Reading a nanobody interface around a lone glutamate

The one acidic residue at this site is a glutamate, set among lysines and arginines, with a phenylalanine and a glycine-containing loop nearby. The mostly basic surface invites acidic side chains from a binder, while the phenylalanine offers something greasy to cover. The site belongs to a PemK-like, MazF-like toxin of a type II toxin-antitoxin system from Lachnospiraceae, and the binder was a nanobody. All structures and binding outcomes here are computed, not measured, and whether any of these designs really binds is unknown.

Target sequence: MVSQGEIIKVEGIKNHLLVVSRDIINENEVCIVIPLSNNFSESVTHIKNSFSKDLLITEQLRYIDLNTRFYKKLGTLPLNEMQNIIDVIQGLFDIL

Starting nanobody: EVQLVESGGGLVQPGGSLRLSCAASDYTGNIDTFGWYRQAPGKGREFVAAIDDDGETLYADSVKGRFTISRDNSKNTVYLQMNSLRAEDTAVYYCAAWLEGSYTPSYWGQGTQVTVSS

Residues are numbered sequentially along each chain. In the starting model, the nanobody's Asp52 and Asp53 formed salt bridges with the target's Lys9 and Lys14, and its Glu56 hydrogen-bonded to the target's His16. Binder Leu58 lay across target Lys9, Glu11, Phe70 and Lys72. Binder Thr33 and Trp98 rested against target Gly12, while Tyr103 covered Ile13 and Arg62 and used its backbone to hydrogen-bond with Arg69. From the framework, binder Tyr37 and Phe47 reached target Glu11, and Phe47 also met Phe70. This design was the first baseline. Each candidate below changed the baseline of its moment.

1. Predicted effect on affinity, aspartate 52 to glutamate, aspartate 54 to valine and tyrosine 103 to glycine: strongly detrimental. The starting design remained the baseline. Before the change, binder Asp52 paired with target Lys9, Asp54 only grazed Lys14, and Tyr103 covered Ile13 and Arg62. The model of the triple mutant settled on no reliable binding arrangement, so its new contacts can't be read. Glycine has no side chain to replace the tyrosine's coverage, which may have contributed, but the three mutations can't be separated.

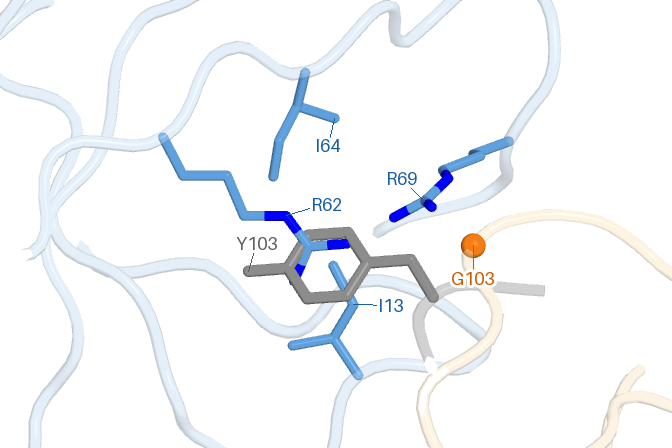
Close-up of tyrosine 103 to glycine, old side chain in gray and new one in orange, with target residues Ile13, Arg62, Ile64 and Arg69 in blue. These views use one predicted model apiece and draw its polar contacts as dashes; the text counts only contacts that most of the models share.

2. In the model, serine 102 to histidine appeared inconsequential for binding, and the baseline stayed as it was. Binder residue 102 sits in CDR3, where both the serine and the histidine made only slight contact with target Gly12. With so little touching the target, a larger polar ring probably had little to gain or lose.

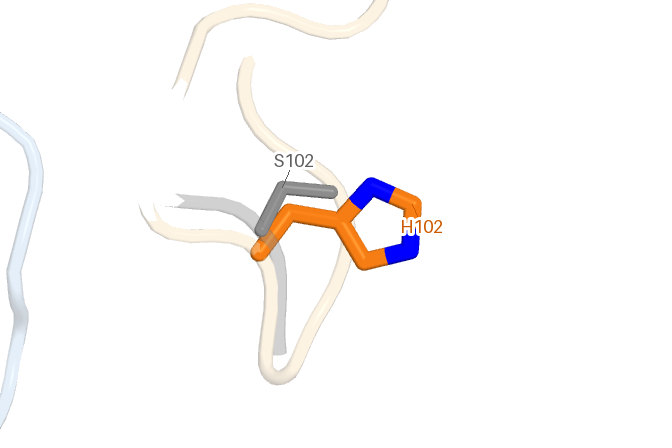
Close-up of serine 102 to histidine, with no target residue close enough to be drawn.

3. Regarding the target, the leucine 58 to serine variant was predicted to be a far worse binder than the running best, so leucine was kept. Binder Leu58, in CDR2, had covered target Lys9, Glu11, Phe70 and Lys72. With serine, the prediction gave no trustworthy placement. A likely reason is that serine is small and polar, a poor substitute for a greasy side chain beside Phe70.

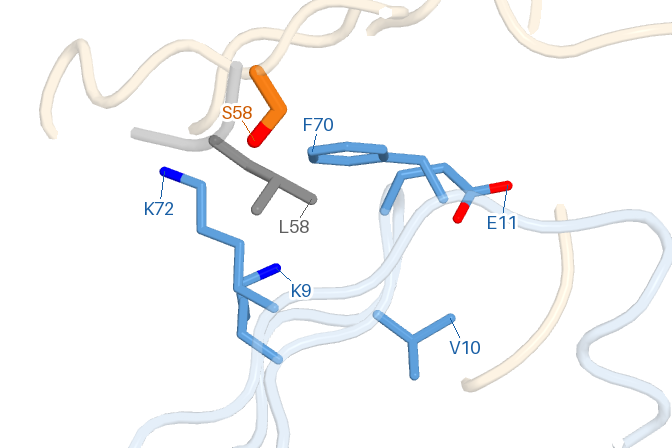
Close-up of leucine 58 to serine, with target residues Lys9, Val10, Glu11, Phe70 and Lys72.

4. One would expect the variant with leucine 58 to phenylalanine, tyrosine 59 to leucine and tyrosine 103 to aspartate, compared with the running best, to bind the target much more weakly. The baseline was unchanged. Binder Leu58 and Tyr103 both had broad contacts, while Tyr59 only brushed target Phe70. The interface of the triple mutant could not be modelled with confidence. Aspartate lacks the tyrosine's large aromatic surface, a plausible part of the loss, though nothing here isolates it from the other two mutations.

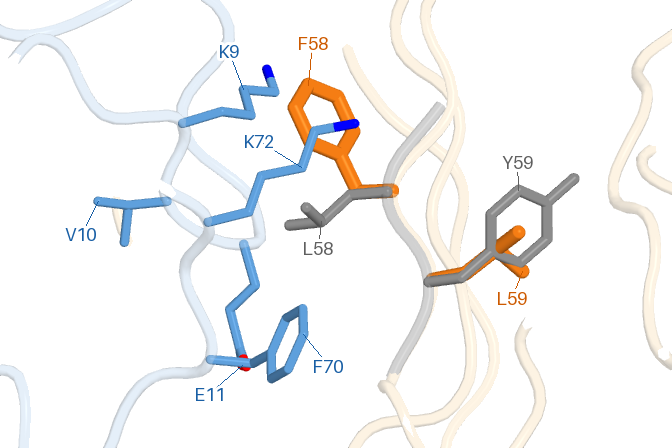
Close-up of leucine 58 to phenylalanine and tyrosine 59 to leucine, laid onto the earlier design's pose, with target residues Lys9, Val10, Glu11, Phe70 and Lys72.

5. Honestly, the aspartate 32 to asparagine mutant looked like a wash in the predictions, and the baseline did not move. Binder Asp32, in CDR1, made only marginal contact with target Lys14, whereas Asn32 sat firmly against it. Asparagine gave up the negative charge that suits a lysine, which may have offset the closer contact.

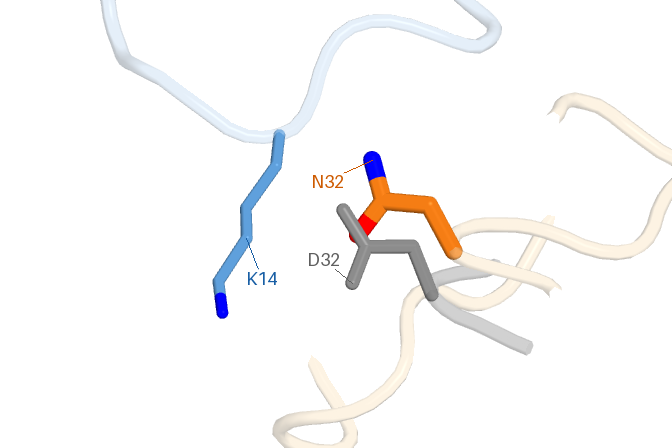
Close-up of aspartate 32 to asparagine, with target residue Lys14.

6. Predicted annotation for serine 102 to tyrosine: affinity-reducing, plainly though not drastically. Serine stayed in the baseline. Its contact with target Gly12 had been slight, and the tyrosine version gave no dependable pose to compare. Since histidine was tolerated at this binder position, the greater bulk of tyrosine may have been the difficulty.

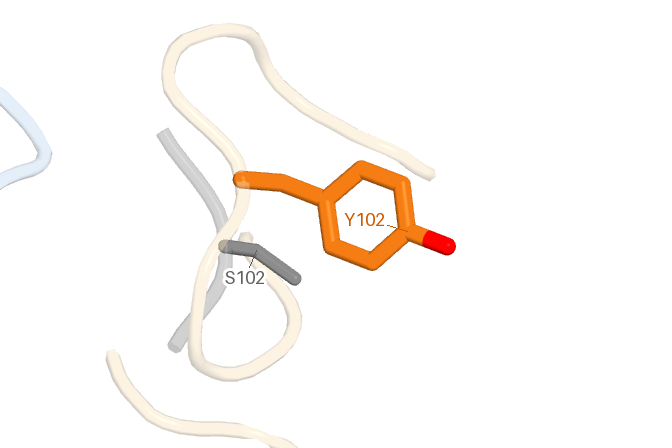
Close-up of serine 102 to tyrosine, with no target residue close enough to be drawn.

7. Predicted effect on affinity, glutamate 56 to methionine: detrimental, by a wide margin. Glutamate was retained. In CDR2, binder Glu56 had rested against target Lys9 and His16 and hydrogen-bonded to His16. The methionine variant yielded no clear binding mode. Methionine is of similar size but uncharged, so it probably could not replace glutamate's polar interactions on this basic patch.

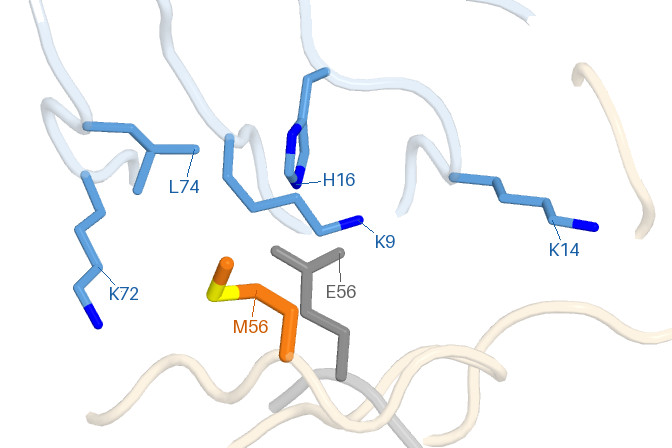
Close-up of glutamate 56 to methionine, with target residues Lys9, Lys14, His16, Lys72 and Leu74.

8. In the model, threonine 33 to serine appeared highly beneficial to binding, and the serine version became the new baseline. Binder Thr33, in CDR1, had only packed against target Gly12. Ser33 kept that contact and added a side-chain hydrogen bond to the glycine's backbone. Serine retains the hydroxyl but is smaller, which may have let it sit better against the loop.

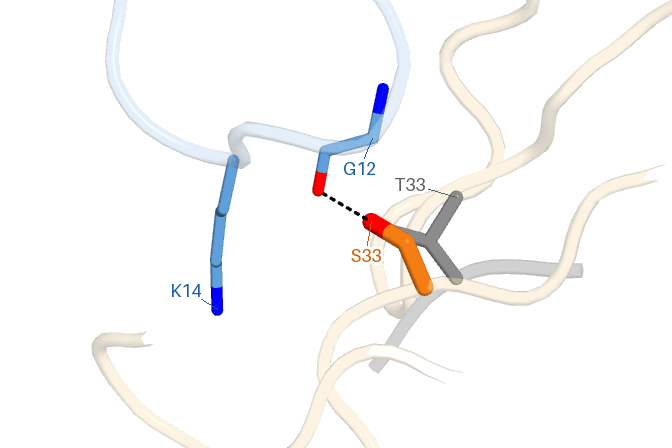
Close-up of threonine 33 to serine, with target residues Gly12 and Lys14.

9. Regarding the target, the tyrosine 59 to phenylalanine variant was predicted to be about as good a binder as the running best. The Ser33 design remained the baseline. Either ring at binder position 59 made only glancing contact with target Phe70. The mutation removed just a hydroxyl from the edge of the interface, consistent with little change.

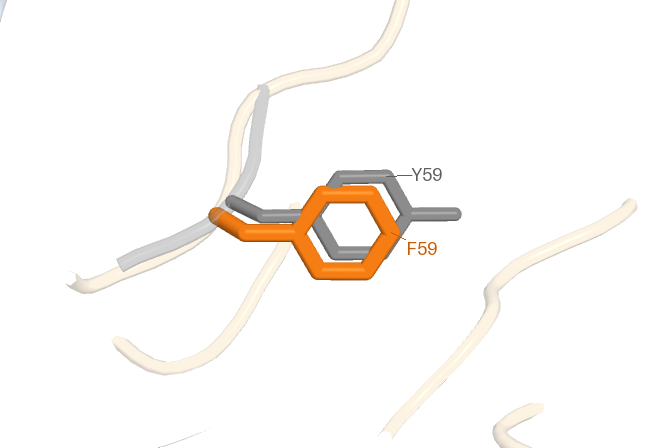
Close-up of tyrosine 59 to phenylalanine, with no target residue close enough to be drawn.

10. One would expect the aspartate 52 to threonine variant, compared with the running best, to bind the target more tightly. This was a plain predicted gain, and Thr52 joined Ser33 in the baseline. Binder Asp52 had held a salt bridge with target Lys9, while Thr52 only skimmed Lys9 and Lys14. On charge alone this should have hurt, and the contacts don't explain why it was favored.

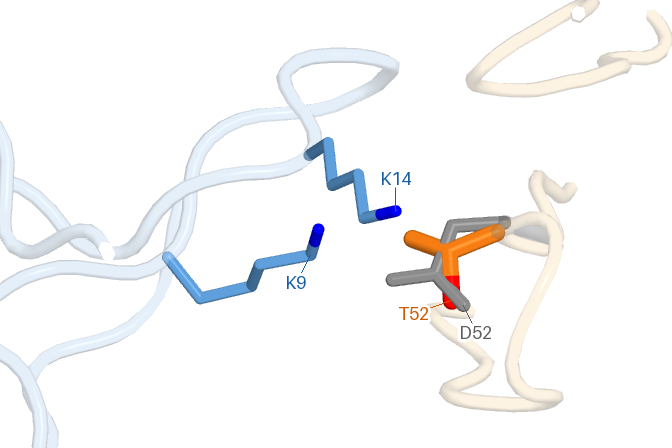
Close-up of aspartate 52 to threonine, with target residues Lys9 and Lys14.

11. Honestly, the mutant with phenylalanine 34 to methionine, tyrosine 59 to phenylalanine and tyrosine 103 to methionine looked like an improvement, a plain one by prediction. All three mutations entered the baseline. Binder residue 34 had no steady target contact before or after, and residue 59 stayed peripheral. Met103 kept the packing on target Ile13 and Arg62 and the backbone hydrogen bond to Arg69, but lost contact with Leu17. Elsewhere, binder Thr52 now packed on Lys14 and Asp61 on Phe70, while Glu56 lost a salt bridge with Lys9. Methionine's flexible, greasy side chain may suit Ile13, but the gain belongs to the trio.

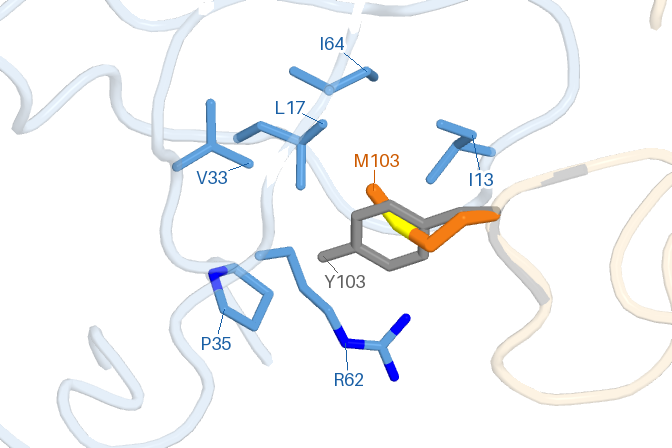
Close-up of tyrosine 103 to methionine, with target residues Ile13, Leu17, Val33, Pro35, Arg62 and Ile64.

12. Predicted annotation for serine 33 to glutamate, leucine 58 to methionine and serine 102 to aspartate: strongly affinity-reducing. None was carried forward. On paper the binder gained: Glu33 kept its bond to target Gly12 and added a salt bridge with Lys9, and Met58 extended its reach to Val10 and Tyr71. Residue 102 still made only slight contact. However, binder Tyr37 lost its packing on Glu11 and Thr52 its packing on Lys14. Those losses may have mattered, but the contacts don't fully account for so large a drop.

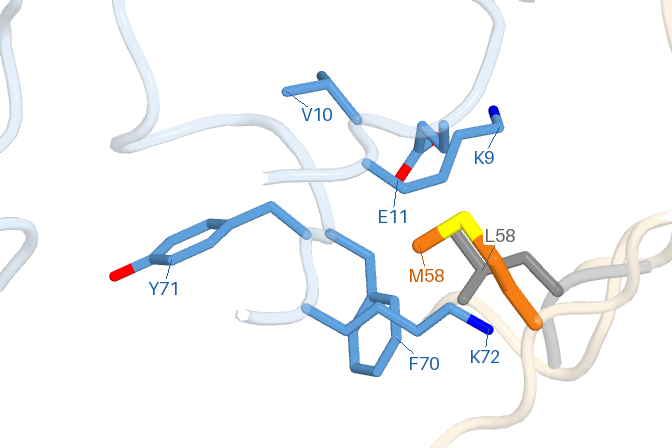
Close-up of leucine 58 to methionine, with target residues Lys9, Val10, Glu11, Phe70, Tyr71 and Lys72.

13. Predicted effect on affinity, threonine 52 to tyrosine, methionine 103 to glutamine and threonine 104 to tryptophan: detrimental, again by a large margin. The baseline held. Binder Tyr52 packed on target Lys9 as well as Lys14, and Trp104 packed on Arg69. Gln103 hydrogen-bonded to Arg62 but lost Ile13 and the backbone bond to Arg69, and Ser33 lost its contacts with Gly12. Polar glutamine is probably a weaker partner for Ile13 than methionine, though the mutations remain entangled.

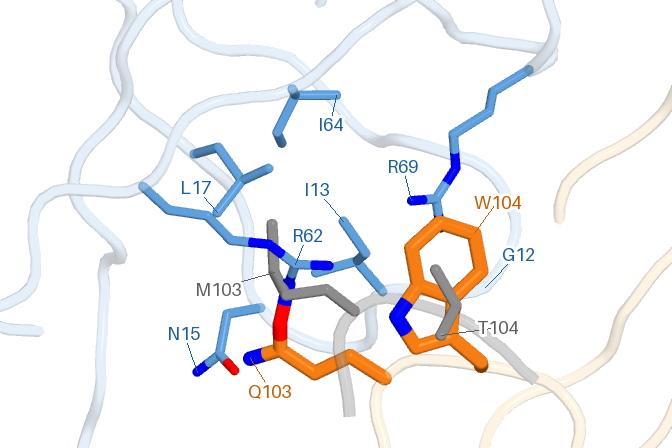
Close-up of methionine 103 to glutamine and threonine 104 to tryptophan, with target residues Gly12, Ile13, Asn15, Leu17, Arg62, Ile64 and Arg69.

14. In the model, glutamate 56 to aspartate appeared strongly detrimental to binding, so glutamate stayed. Binder Asp56 formed a salt bridge with target Lys9 but no longer touched His16, and neighboring Asp53 lost its packing on Lys14. Aspartate has the same charge on a shorter side chain, so length as well as charge seems to count here.

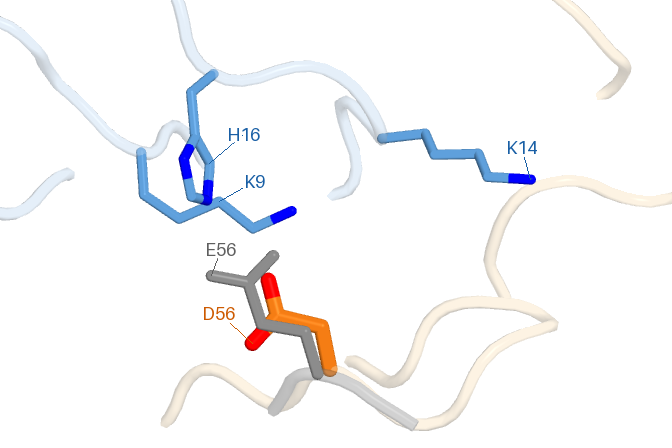
Close-up of glutamate 56 to aspartate, with target residues Lys9, Lys14 and His16.

15. Regarding the target, the glutamate 56 to histidine variant was predicted to be a far worse binder than the running best. The baseline was again unaltered. Glu56 had engaged target Lys9 and His16, but the histidine version produced no firm interface to inspect. Histidine lacks glutamate's negative charge, a probable handicap next to a lysine.

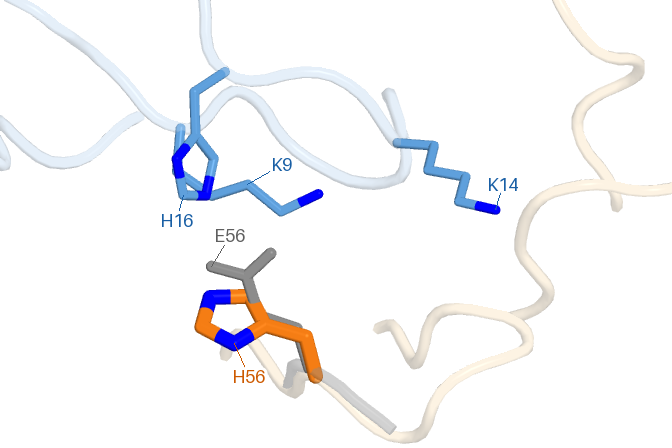
Close-up of glutamate 56 to histidine, laid onto the earlier design's pose, with target residues Lys9, Lys14 and His16.

16. One would expect the aspartate 53 to glutamate variant, compared with the running best, to bind the target far more weakly. Aspartate was kept. Both acids packed on target Lys14 and formed a salt bridge with it, so the direct contacts looked alike. The difference lay next door, where binder Thr52 lost its packing on Lys14. Glutamate's extra length may have crowded that neighbor.

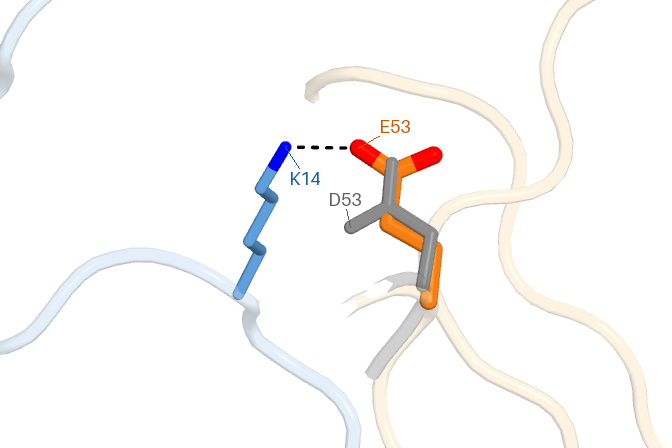
Close-up of aspartate 53 to glutamate, with target residue Lys14.

17. Honestly, the mutant with leucine 58 to isoleucine, phenylalanine 59 to serine and glycine 101 to aspartate looked like a wash by prediction, and the baseline was not replaced. Binder Ile58 preserved every contact Leu58 had made, with target Lys9, Glu11, Phe70 and Lys72. Ser59 still grazed Phe70, and Asp101 lightly touched Asn15 and Arg62. Isoleucine is about as large and greasy as leucine, which fits the steady result.

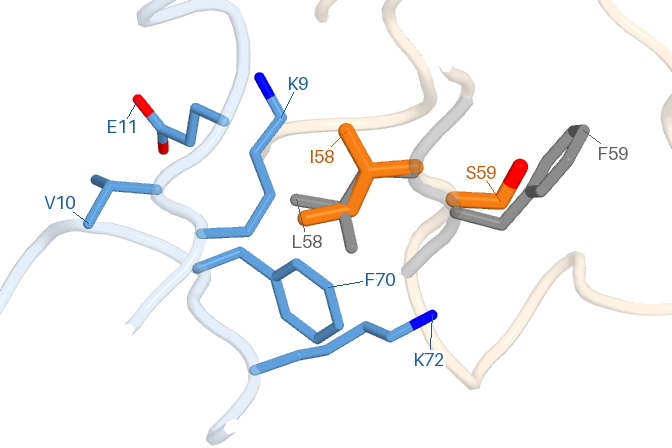
Close-up of leucine 58 to isoleucine and phenylalanine 59 to serine, with target residues Lys9, Val10, Glu11, Phe70 and Lys72.

The overall best was therefore the candidate from paragraph 11, carrying Ser33, Met34, Thr52, Phe59 and Met103. It was predicted to bind far better than the starting design.

Final nanobody: EVQLVESGGGLVQPGGSLRLSCAASDYTGNIDSMGWYRQAPGKGREFVAAITDDGETLFADSVKGRFTISRDNSKNTVYLQMNSLRAEDTAVYYCAAWLEGSMTPSYWGQGTQVTVSS

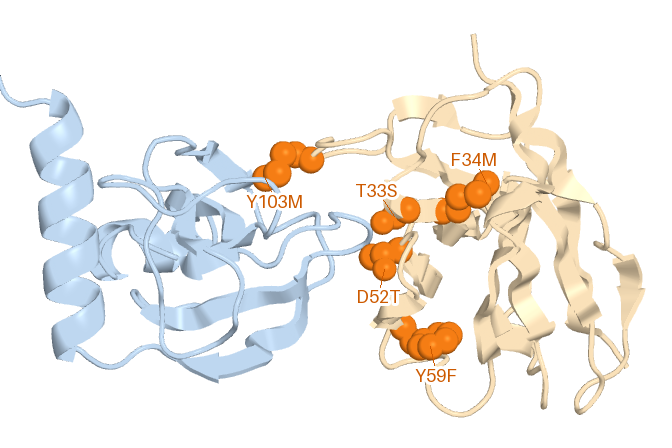
The whole final complex, with the target in pale blue, the binder in pale orange and the side chains that differ from the start as orange spheres.

What does this target want from a binder? The predictions favor acids of specific length facing its basic patch: glutamate at binder position 56, near Lys9 and His16, and aspartate at 53, against Lys14. Methionine, histidine and even aspartate fared badly at 56, as did glutamate at 53. More charge was not always better, since threonine outperformed aspartate at 52.

Against Gly12, they favor a small hydroxyl side chain at position 33, with serine well ahead of threonine. Across Phe70 and its neighbors, position 58 calls for a mid-sized aliphatic residue. Leucine served well, isoleucine was tolerated alongside two other mutations, and serine alone was costly. Phenylalanine and methionine there appeared only in failing combinations, so their own effects remain uncertain.

Position 103 seems to want a sizeable side chain that covers Ile13 and Arg62 while the backbone bonds to Arg69. Methionine came in with a successful group, while glycine, aspartate and glutamine came in with failing ones. Positions 32, 59 and 102 looked more forgiving, though tyrosine at 102 is best avoided. Binder Tyr37, Phe47 and Trp98 also line the modelled interface, but they were never varied, so their importance is untested even by prediction.